# Mutating a nanobody against peptidase M20

The target is peptidase M20 from unclassified candidate division NC10.

Target sequence: MSRESYMTLLRTADPRIAELLDQGFEFVTNAFRSGQAPRGVPARDCDQMAARLRREGWEVELAPAYDERGKALPQMASLWRRPSA

Starting nanobody, numbered sequentially along the chain: DVQLVESGGGLVQPGGSLRLSCAASGRTSSVHAMGWFRQAPGKEREFIGAIDTFFGATYYAVSEKGRFTISRDNSKNTLYLQMNSLRPEDTAVYYCAAARAFFGITSPAAYDYWGQGTLVTVSS

A model of the two together, with the target as the first chain:
């Protein structure tokens, strides 16, 4: 599905994501919450990614993650960014 | 805002190798995925592989395993595609693409910026 269609899905599925979109945040990716990545998979750790983005000058928020059908992914978080003021 | 320019295409004989380059310029700090696609005449754009700009992890289409390698020179904002053991069926226009999000990276729809393409012809 397109990113635009996915954003429409997420806005409907989650009021926190709807708030982030209204505040001008854009979606970056879904990443594993710390300690939740499967064993043997290189961790795309949401806290490490958020810390790096913040060092690069982004304001970053985390929200619940959902698949392309709108089902919650509790082991993951969605990453959202906007330019710092 | 992000511009991509491919180079390195040309005529190569079967069994040969070729290295494609993609120079990125503009607001490249907003790019979180870069990828390679190709399009043969009469076919849809086909995903070759992509790189995650956070950790440098590479992802490849199953059909390309072992022959193609993606790498990136961060100091020059340049993405590379090394193609080995080329076959006539690899003949296509090769495209570089970049995305502001890492999501659905095997789909052309996931990419915000595209290069003009570079033609690779594999023939005797």
């Amino acid at each position: 599905m397109s990113r635009e269609s996915y954003m429409t899905l997420l806005r409907t599925a989650d009021p926190r994501i709807a708030e982030l979109l209204d505040q001008g945040f854009e979606f970056v990716t879904n990443a594993f919450r710390s300690g939740q990545a499967p064993r043997g998979v290189p961790a795309r750790d949401c806290d490490q990614m958020a810390a790096r983005l913040r060092r690069e000058g982004w304001e970053v928020e985390l929200a619940p993650a959902y698949d392309e059908r709108g089902k919650a992914l509790p082991q993951m978080a969605s990453l959202w960014r906007r330019p710092s003021a | 805002d992000v511009q991509l320019v491919e180079s390195g295409g040309g005529l190569v004989q079967p069994g040969g190798s070729l290295r494609l380059s993609c120079a990125a310029s503009g607001r490249t700090s907003s790019v979180h995925a870069m990828g390679w696609f190709r399009q043969a005449p009469g076919k849809e754009r086909e995903f070759i592989g992509a790189i995650d700009t956070f950790f440098g992890a590479t992802y490849y289409a199953v059909s390309e395993k072992g022959r193609f390698t993606i790498s990136r020179d961060n100091s020059k904002n340049t993405l590379y595609l090394q193609m080995n053991s080329l076959r006539p069926e690899d003949t296509a226009v090769y495209y570089c693409a970049a995305a502001r999000a890492f999501f659905g990276i095997t789909s052309p729809a996931a990419y915000d910026y595209w290069g003009q393409g570079t033609l690779v012809t594999v023939s005797s």

All structures and binding outcomes here are computed predictions, and none has been measured.

## Variant 1: F54L/D112T

In the starting nanobody, the first template, Phe54 of CDR2 rests against target Val28, Met49 and Leu53 and makes a backbone hydrogen bond to target Arg52. Asp112 of CDR3 forms a salt bridge with target Arg3.

The mutations are predicted to be severely damaging, and no reliable complex emerges. A smaller hydrophobic surface, a lost charge pair or both could be responsible.

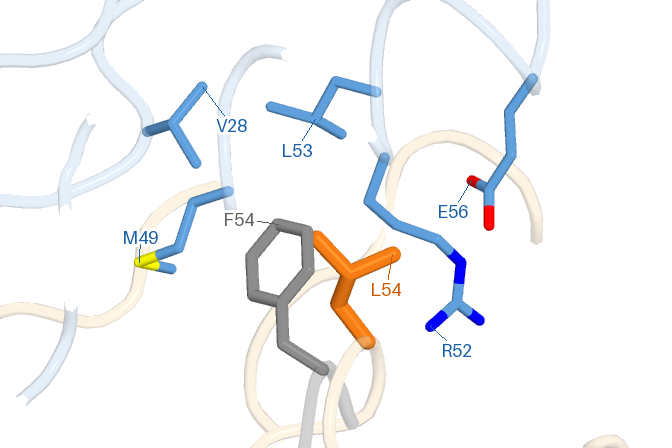
F54L near target Val28, Met49, Arg52 and Leu53, with the old side chain gray, the new one orange and target residues blue. Here and below, any dashes link polar atoms that lie close in one sampled model; only those that persist from model to model count as bonds in the text.

## Variant 2: F103E/A110E

In CDR3, Phe103 lies among target Arg3, Tyr6, Phe27 and Glu68, while Ala110 has a backbone hydrogen bond to that arginine.

Glutamate at both positions is predicted to be highly damaging. The nanobody cannot be placed with confidence, perhaps because Glu103 brings negative charge to a partly aromatic site beside target Glu68.

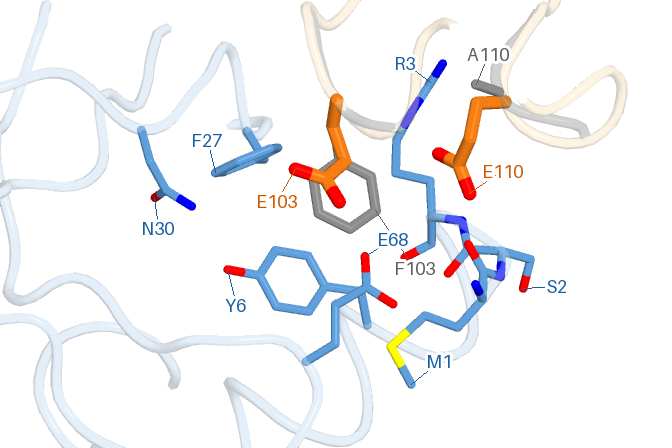
F103E/A110E overlaid on the template's pose, near target Arg3, Tyr6, Phe27 and Glu68.

## Variant 3: D52G/F103D

Asp52 of CDR2 pairs with target Arg44. It becomes glycine, and the nanobody's Phe103, beside target Tyr6 and Phe27, becomes aspartate.

The prediction is again severely damaging, with no dependable binding geometry. An acid may be a poor substitute for the ring, although losing the salt bridge could matter as much.

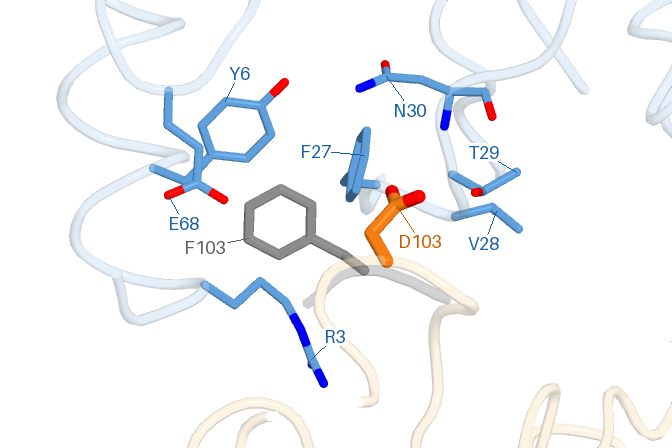
F103D overlaid on the template's pose, near target Tyr6, Phe27 and Glu68.

## Variant 4: D52Q/R100H

Asp52, the partner of target Arg44, now changes along with Arg100 of CDR3. The latter forms a salt bridge with target Glu26 and a backbone hydrogen bond to target Arg81, but lies near the like-charged target Arg3.

This pair is predicted to be damaging. The nanobody docks differently, with His100 against target Phe32 and Gln52 lacking a stable partner. The original salt bridges probably help set its orientation.

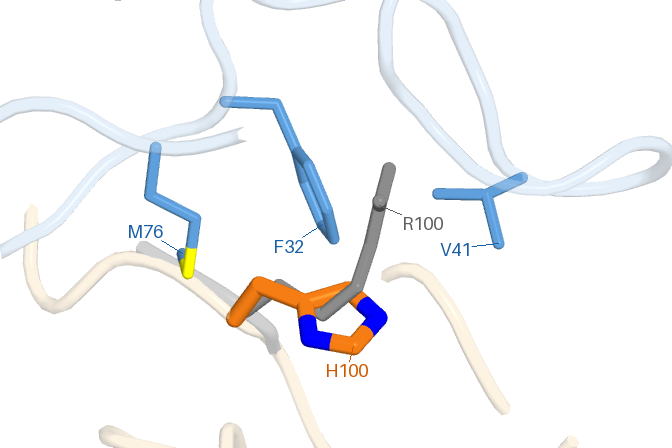
R100H near target Phe32, Val41 and Met76, with the template overlaid on the new pose.

## Variant 5: R100K

Here Arg100, the partner of target Glu26, changes alone.

Lysine is predicted to be tolerated, with essentially no change, and the template keeps arginine. Lys100 preserves the salt bridge and the backbone bond to target Arg81, suggesting that either positive side chain serves.

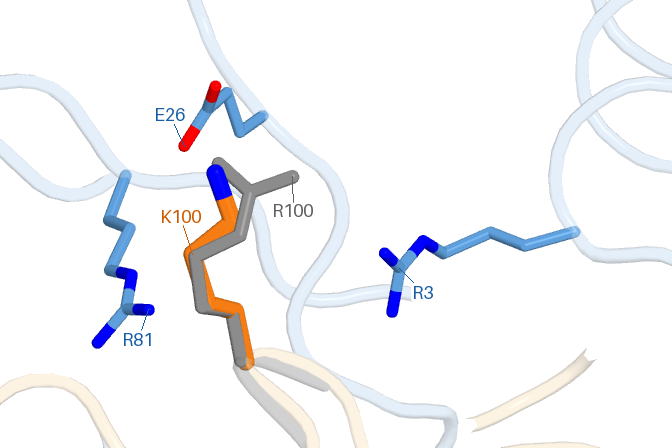
R100K beside target Arg3, Glu26 and Arg81.

## Variant 6: H32K

His32 of CDR1 contacts target Val28 and Arg81, hydrogen bonding to the latter.

On its own, this mutation is predicted to be severely damaging. No convincing complex forms, plausibly because lysine puts a positive charge between a hydrophobic side chain and an arginine.

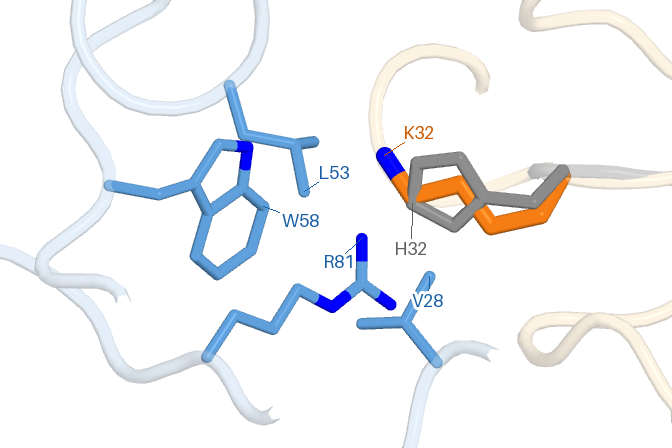
H32K overlaid on the template's pose, near target Val28, Leu53, Trp58 and Arg81.

## Variant 7: F102I/A110D

Phe102 of CDR3 makes backbone hydrogen bonds with target Val28 and Thr29 and leans on target Arg44. Ala110 has its backbone bond to target Arg3.

The combination is predicted to be advantageous and becomes the template. Those hydrogen bonds persist, though Ile102 no longer reaches target Arg44 and Phe103 loses contact with target Phe27. Elsewhere, nanobody Ser30 meets target Trp58, and Thr53 gains a backbone bond to target Arg52. Aspartate may complement the charge of target Arg3, but neither mutation can be credited separately.

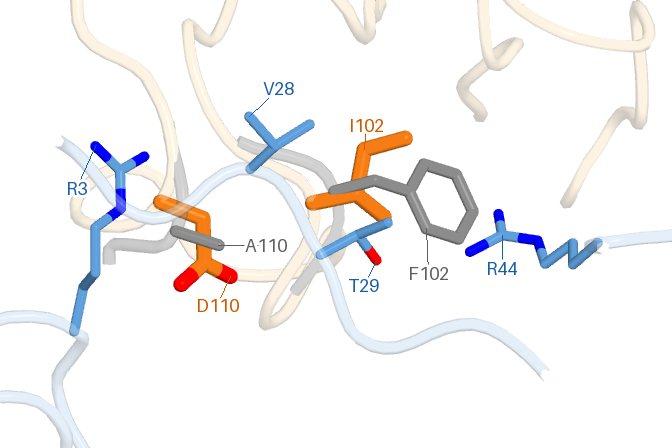
F102I/A110D beside target Arg3, Val28, Thr29 and Arg44.

## Variant 8: T53W/A101E

Thr53 of CDR2 has the backbone bond to target Arg52, and Ala101 of CDR3 nestles against target Arg3, Phe27 and Val28.

Enlarging both is predicted to be highly damaging and leaves the binding geometry uncertain. Glutamate may not fit the space around alanine, and tryptophan could add crowding of its own.

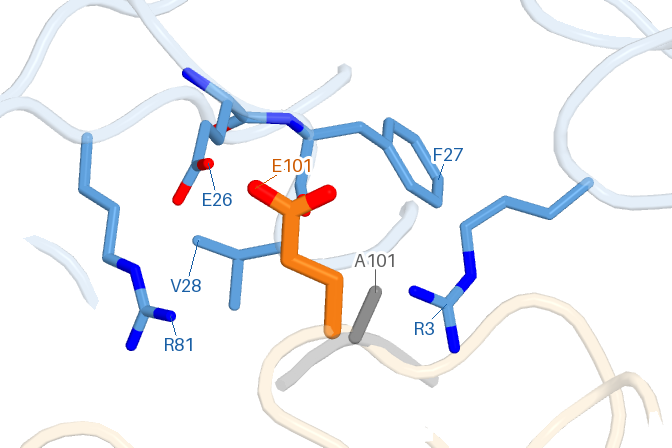
A101E overlaid on the template's pose, near target Arg3, Glu26, Phe27 and Val28.

## Variant 9: A101E/I102S

Nanobody Ala101 and Ile102 lie along the target strand spanning Phe27 to Thr29, with Ile102 supplying backbone hydrogen bonds.

These mutations are also predicted to be severely damaging, with no trustworthy pose. Suspicion falls on A101E, shared with the previous variant, although it never appears alone.

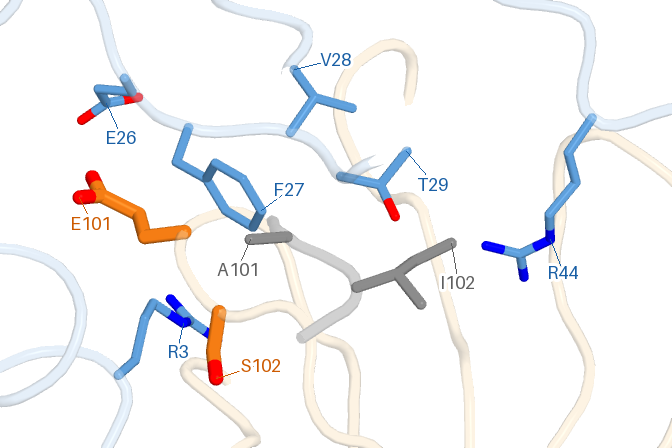
A101E/I102S overlaid on the template's pose, near target Glu26, Phe27, Val28 and Thr29.

## Variant 10: H32V/I102L

His32 touches target Val28 and hydrogen bonds to target Arg81, while Ile102 has backbone bonds with target Val28 and Thr29.

Predicted to be advantageous, this pair is carried forward as the template. Leu102 keeps the backbone bonds, and Val32 only grazes the histidine's former partners. The contacts do not explain the gain.

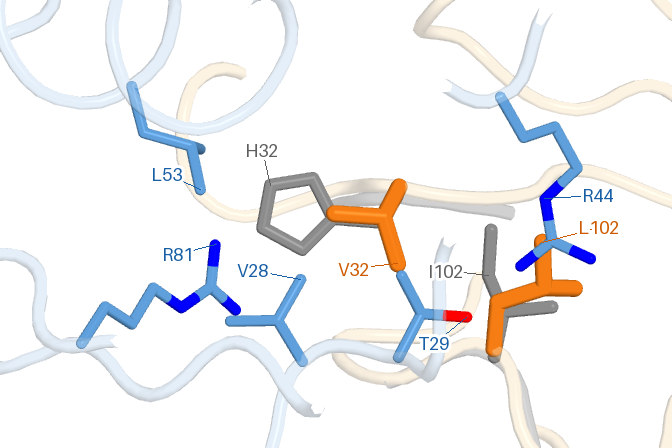
H32V/I102L near target Val28, Thr29, Arg44 and Arg81.

## Variant 11: A101S

Ala101 sits against target Arg3, Phe27 and Val28, and serine adds just a hydroxyl group.

The mutation is predicted to be advantageous and joins the template. Ser101 hydrogen bonds to the backbone of target Phe27 and Val28. Leu102 trades its bond to target Thr29 for packing, while Phe103 and Asp110 gain contact with target Ser2. Serine seems small enough to fit while satisfying the strand's polar groups.

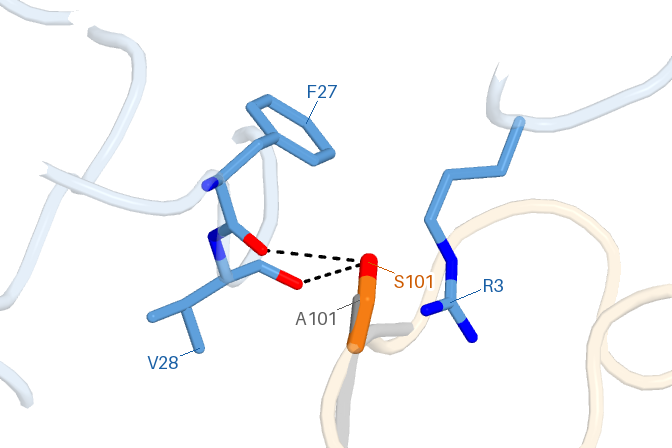
A101S beside target Arg3, Phe27 and Val28.

## Variant 12: A33V

Ala33 of CDR1 has no persistent contact with the target.

Valine here is predicted to be damaging. It also lacks a target partner, yet Ser101 loses its bonds to the target strand and bonds to target Arg3 instead. The added bulk may shift CDR3 indirectly.

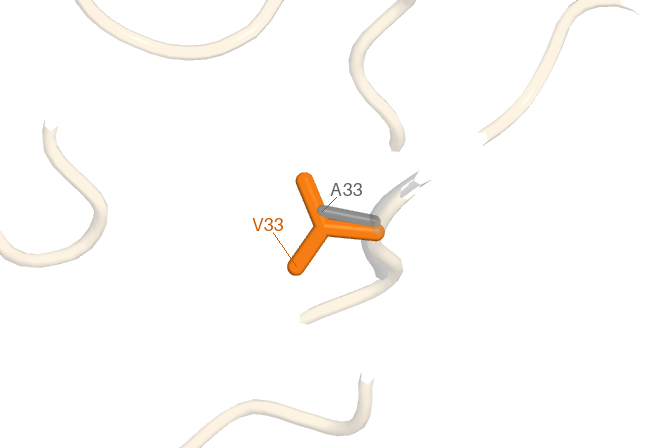
A33V, with no target residue close enough to be drawn.

## Variant 13: V32E

Val32 makes only glancing contact with target Val28 and Arg81.

Glutamate is predicted to be severely damaging, even though it forms salt bridges with target Arg52 and Arg81. Nanobody Thr53 and Phe54 lose their backbone bonds to target Arg52, and Phe54 leaves target Val28. The new charge pairs apparently do not repay the cost of disturbing CDR2 and stripping water from a carboxylate. Both charges have now fared badly here.

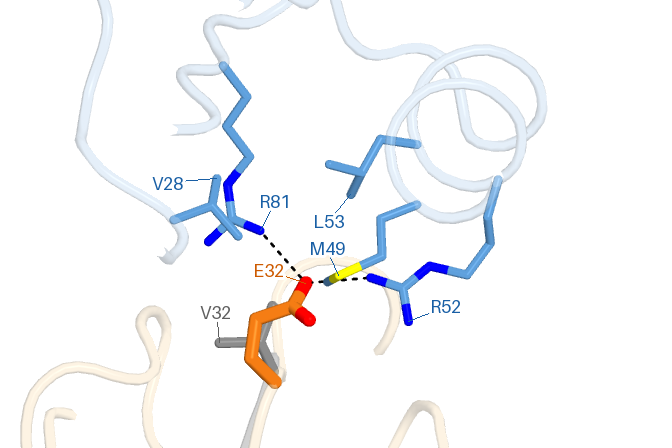
V32E among target Val28, Arg52, Leu53 and Arg81.

## Variant 14: V31T/S101G

Val31 of CDR1 has no lasting target contact, whereas Ser101 bonds to the backbone of target Phe27 and Val28.

Together the mutations are predicted to be highly damaging. Thr31 remains unengaged, and Gly101 scarcely reaches the target. Losing the hydroxyl and loosening the loop is a likely cause, though V31T may contribute.

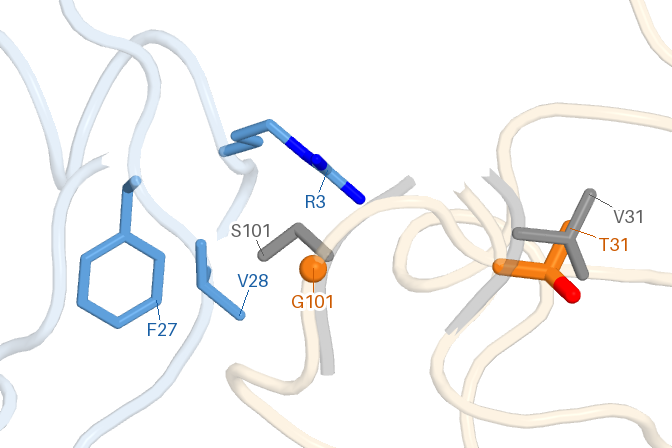
V31T/S101G with target Arg3, Phe27 and Val28.

## Variant 15: L102R/S107R

Leu102 pairs its backbone with target Val28 and rests on target Thr29. Ser107, also in CDR3, has no regular partner.

The arginines are predicted to be severely damaging. Arg102 retains only the backbone pairing, Arg107 finds no partner, and Ser101 loses its bonds to the strand. Extra positive charge probably suits a surface bearing target Arg3 and Arg44 poorly.

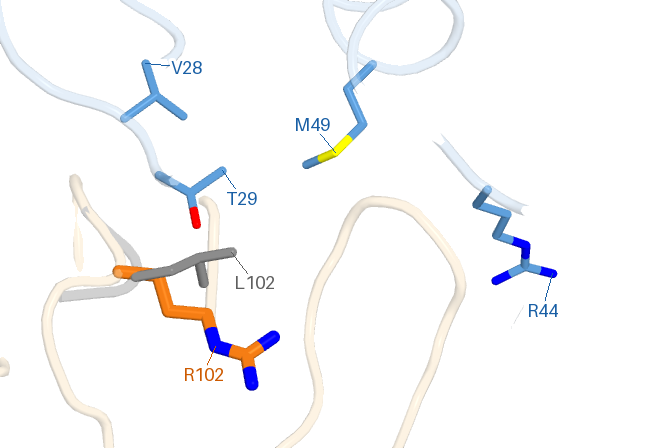
L102R near target Val28, Thr29, Arg44 and Met49.

## Variant 16: Y59M/L102Y

Tyr59 of CDR2 hydrogen bonds to target Arg44, and Leu102 lies along target Val28 and Thr29.

This variant is predicted to be damaging. Met59 loses the bond, while Tyr102 contacts target Arg44 much as phenylalanine did. Nanobody Phe54 loses its contact with target Val28 and its bond to target Arg52. Either the missing Tyr59 bond or the bulkier ring at 102 could unsettle CDR2.

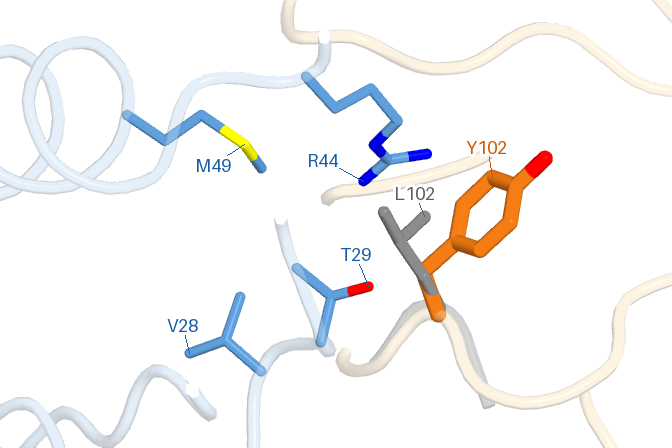
L102Y near target Val28, Thr29, Arg44 and Met49.

## Variant 17: S29M/D52I

Ser29 of CDR1 brushes target Glu56, Trp58 and Arg81, while Asp52 pairs with target Arg44.

The hydrophobic replacements are predicted to be highly damaging. Met29 settles against target Glu56, but Ile52 has no stable contact, and its neighbors Thr53 and Phe54 lose interactions. Every variant lacking Asp52 fares worse, which points to its salt bridge, although each carries another mutation.

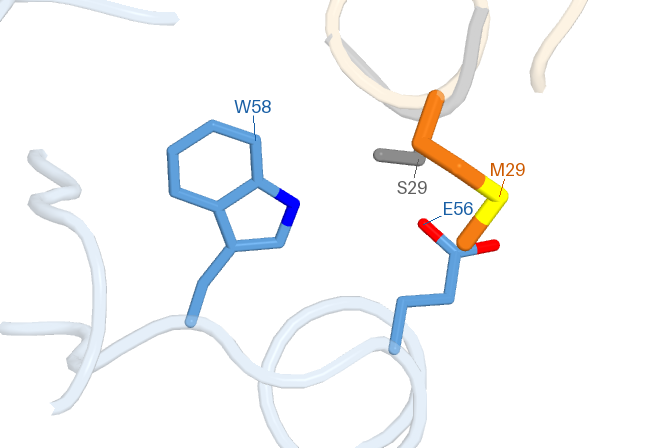
S29M beside target Glu56 and Trp58.

## Variant 18: T53S

Nanobody Thr53 engages target Arg52 through a backbone hydrogen bond.

Serine is predicted to be tolerated, with a neutral effect, so the template is unchanged. The bond survives, suggesting that threonine's methyl group adds little.

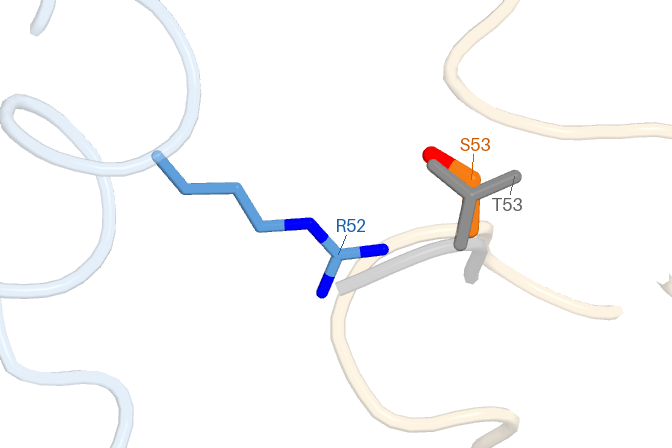
T53S beside target Arg52.

## Variant 19: F55R/R100A

Phe55 of CDR2 lies against target Arg44 and Met49, and Arg100 pairs with target Glu26.

Replacing both is predicted to be severely damaging. Arg55 only skims target Ala43 and Arg44, and Ala100 keeps the backbone bond to target Arg81 without the salt bridge. Lost packing, lost charge pairing and repulsion from target Arg44 may all contribute.

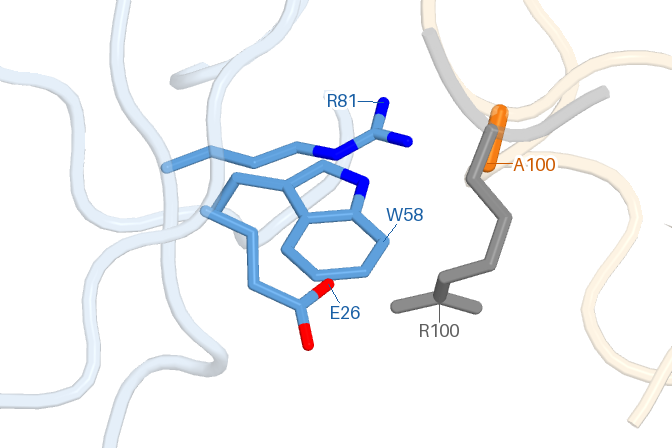
R100A near target Glu26, Trp58 and Arg81.

## The final design: H32V/A101S/F102L/A110D

Variant 11 is the best overall, and its accumulated mutations are predicted to be strongly advantageous relative to the start, with a confidently modelled interface.

Final sequence: DVQLVESGGGLVQPGGSLRLSCAASGRTSSVVAMGWFRQAPGKEREFIGAIDTFFGATYYAVSEKGRFTISRDNSKNTLYLQMNSLRPEDTAVYYCAAARSLFGITSPADYDYWGQGTLVTVSS

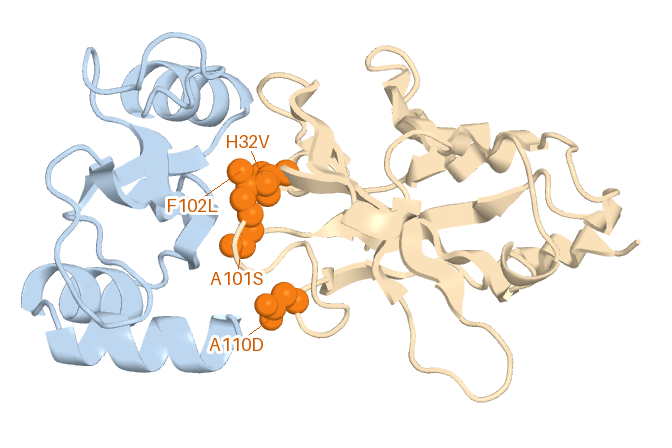
The final complex, with the target pale blue, the nanobody pale orange and side chains that differ from the start as orange spheres.

## What the target wants from a binder

The predictions favor a CDR3 that follows the target strand from Glu26 to Thr29, with arginine or lysine at nanobody position 100, a small hydrogen-bonding serine at 101 and an aliphatic residue at 102. Aromatic Phe103 meets target Tyr6 and Phe27, while aspartates at 110 and 112 face target Arg3.

In CDR2, they favor Asp52 and Tyr59 as polar partners for target Arg44, with Phe54 and Phe55 covering the hydrophobic patch around target Met49. Position 53 accepts threonine or serine. CDR1 does best with an uncharged residue at 32 and alanine at 33.

Single mutations argue against either charge at nanobody position 32 and added bulk at 33. Paired mutations argue, less decisively, against acids at 101 or 103, glycine at 101, arginine at 55 or 102, and removing the existing salt bridges. A new contact is unlikely to improve predicted binding if it disrupts the backbone hydrogen bonds and hydrophobic packing around it.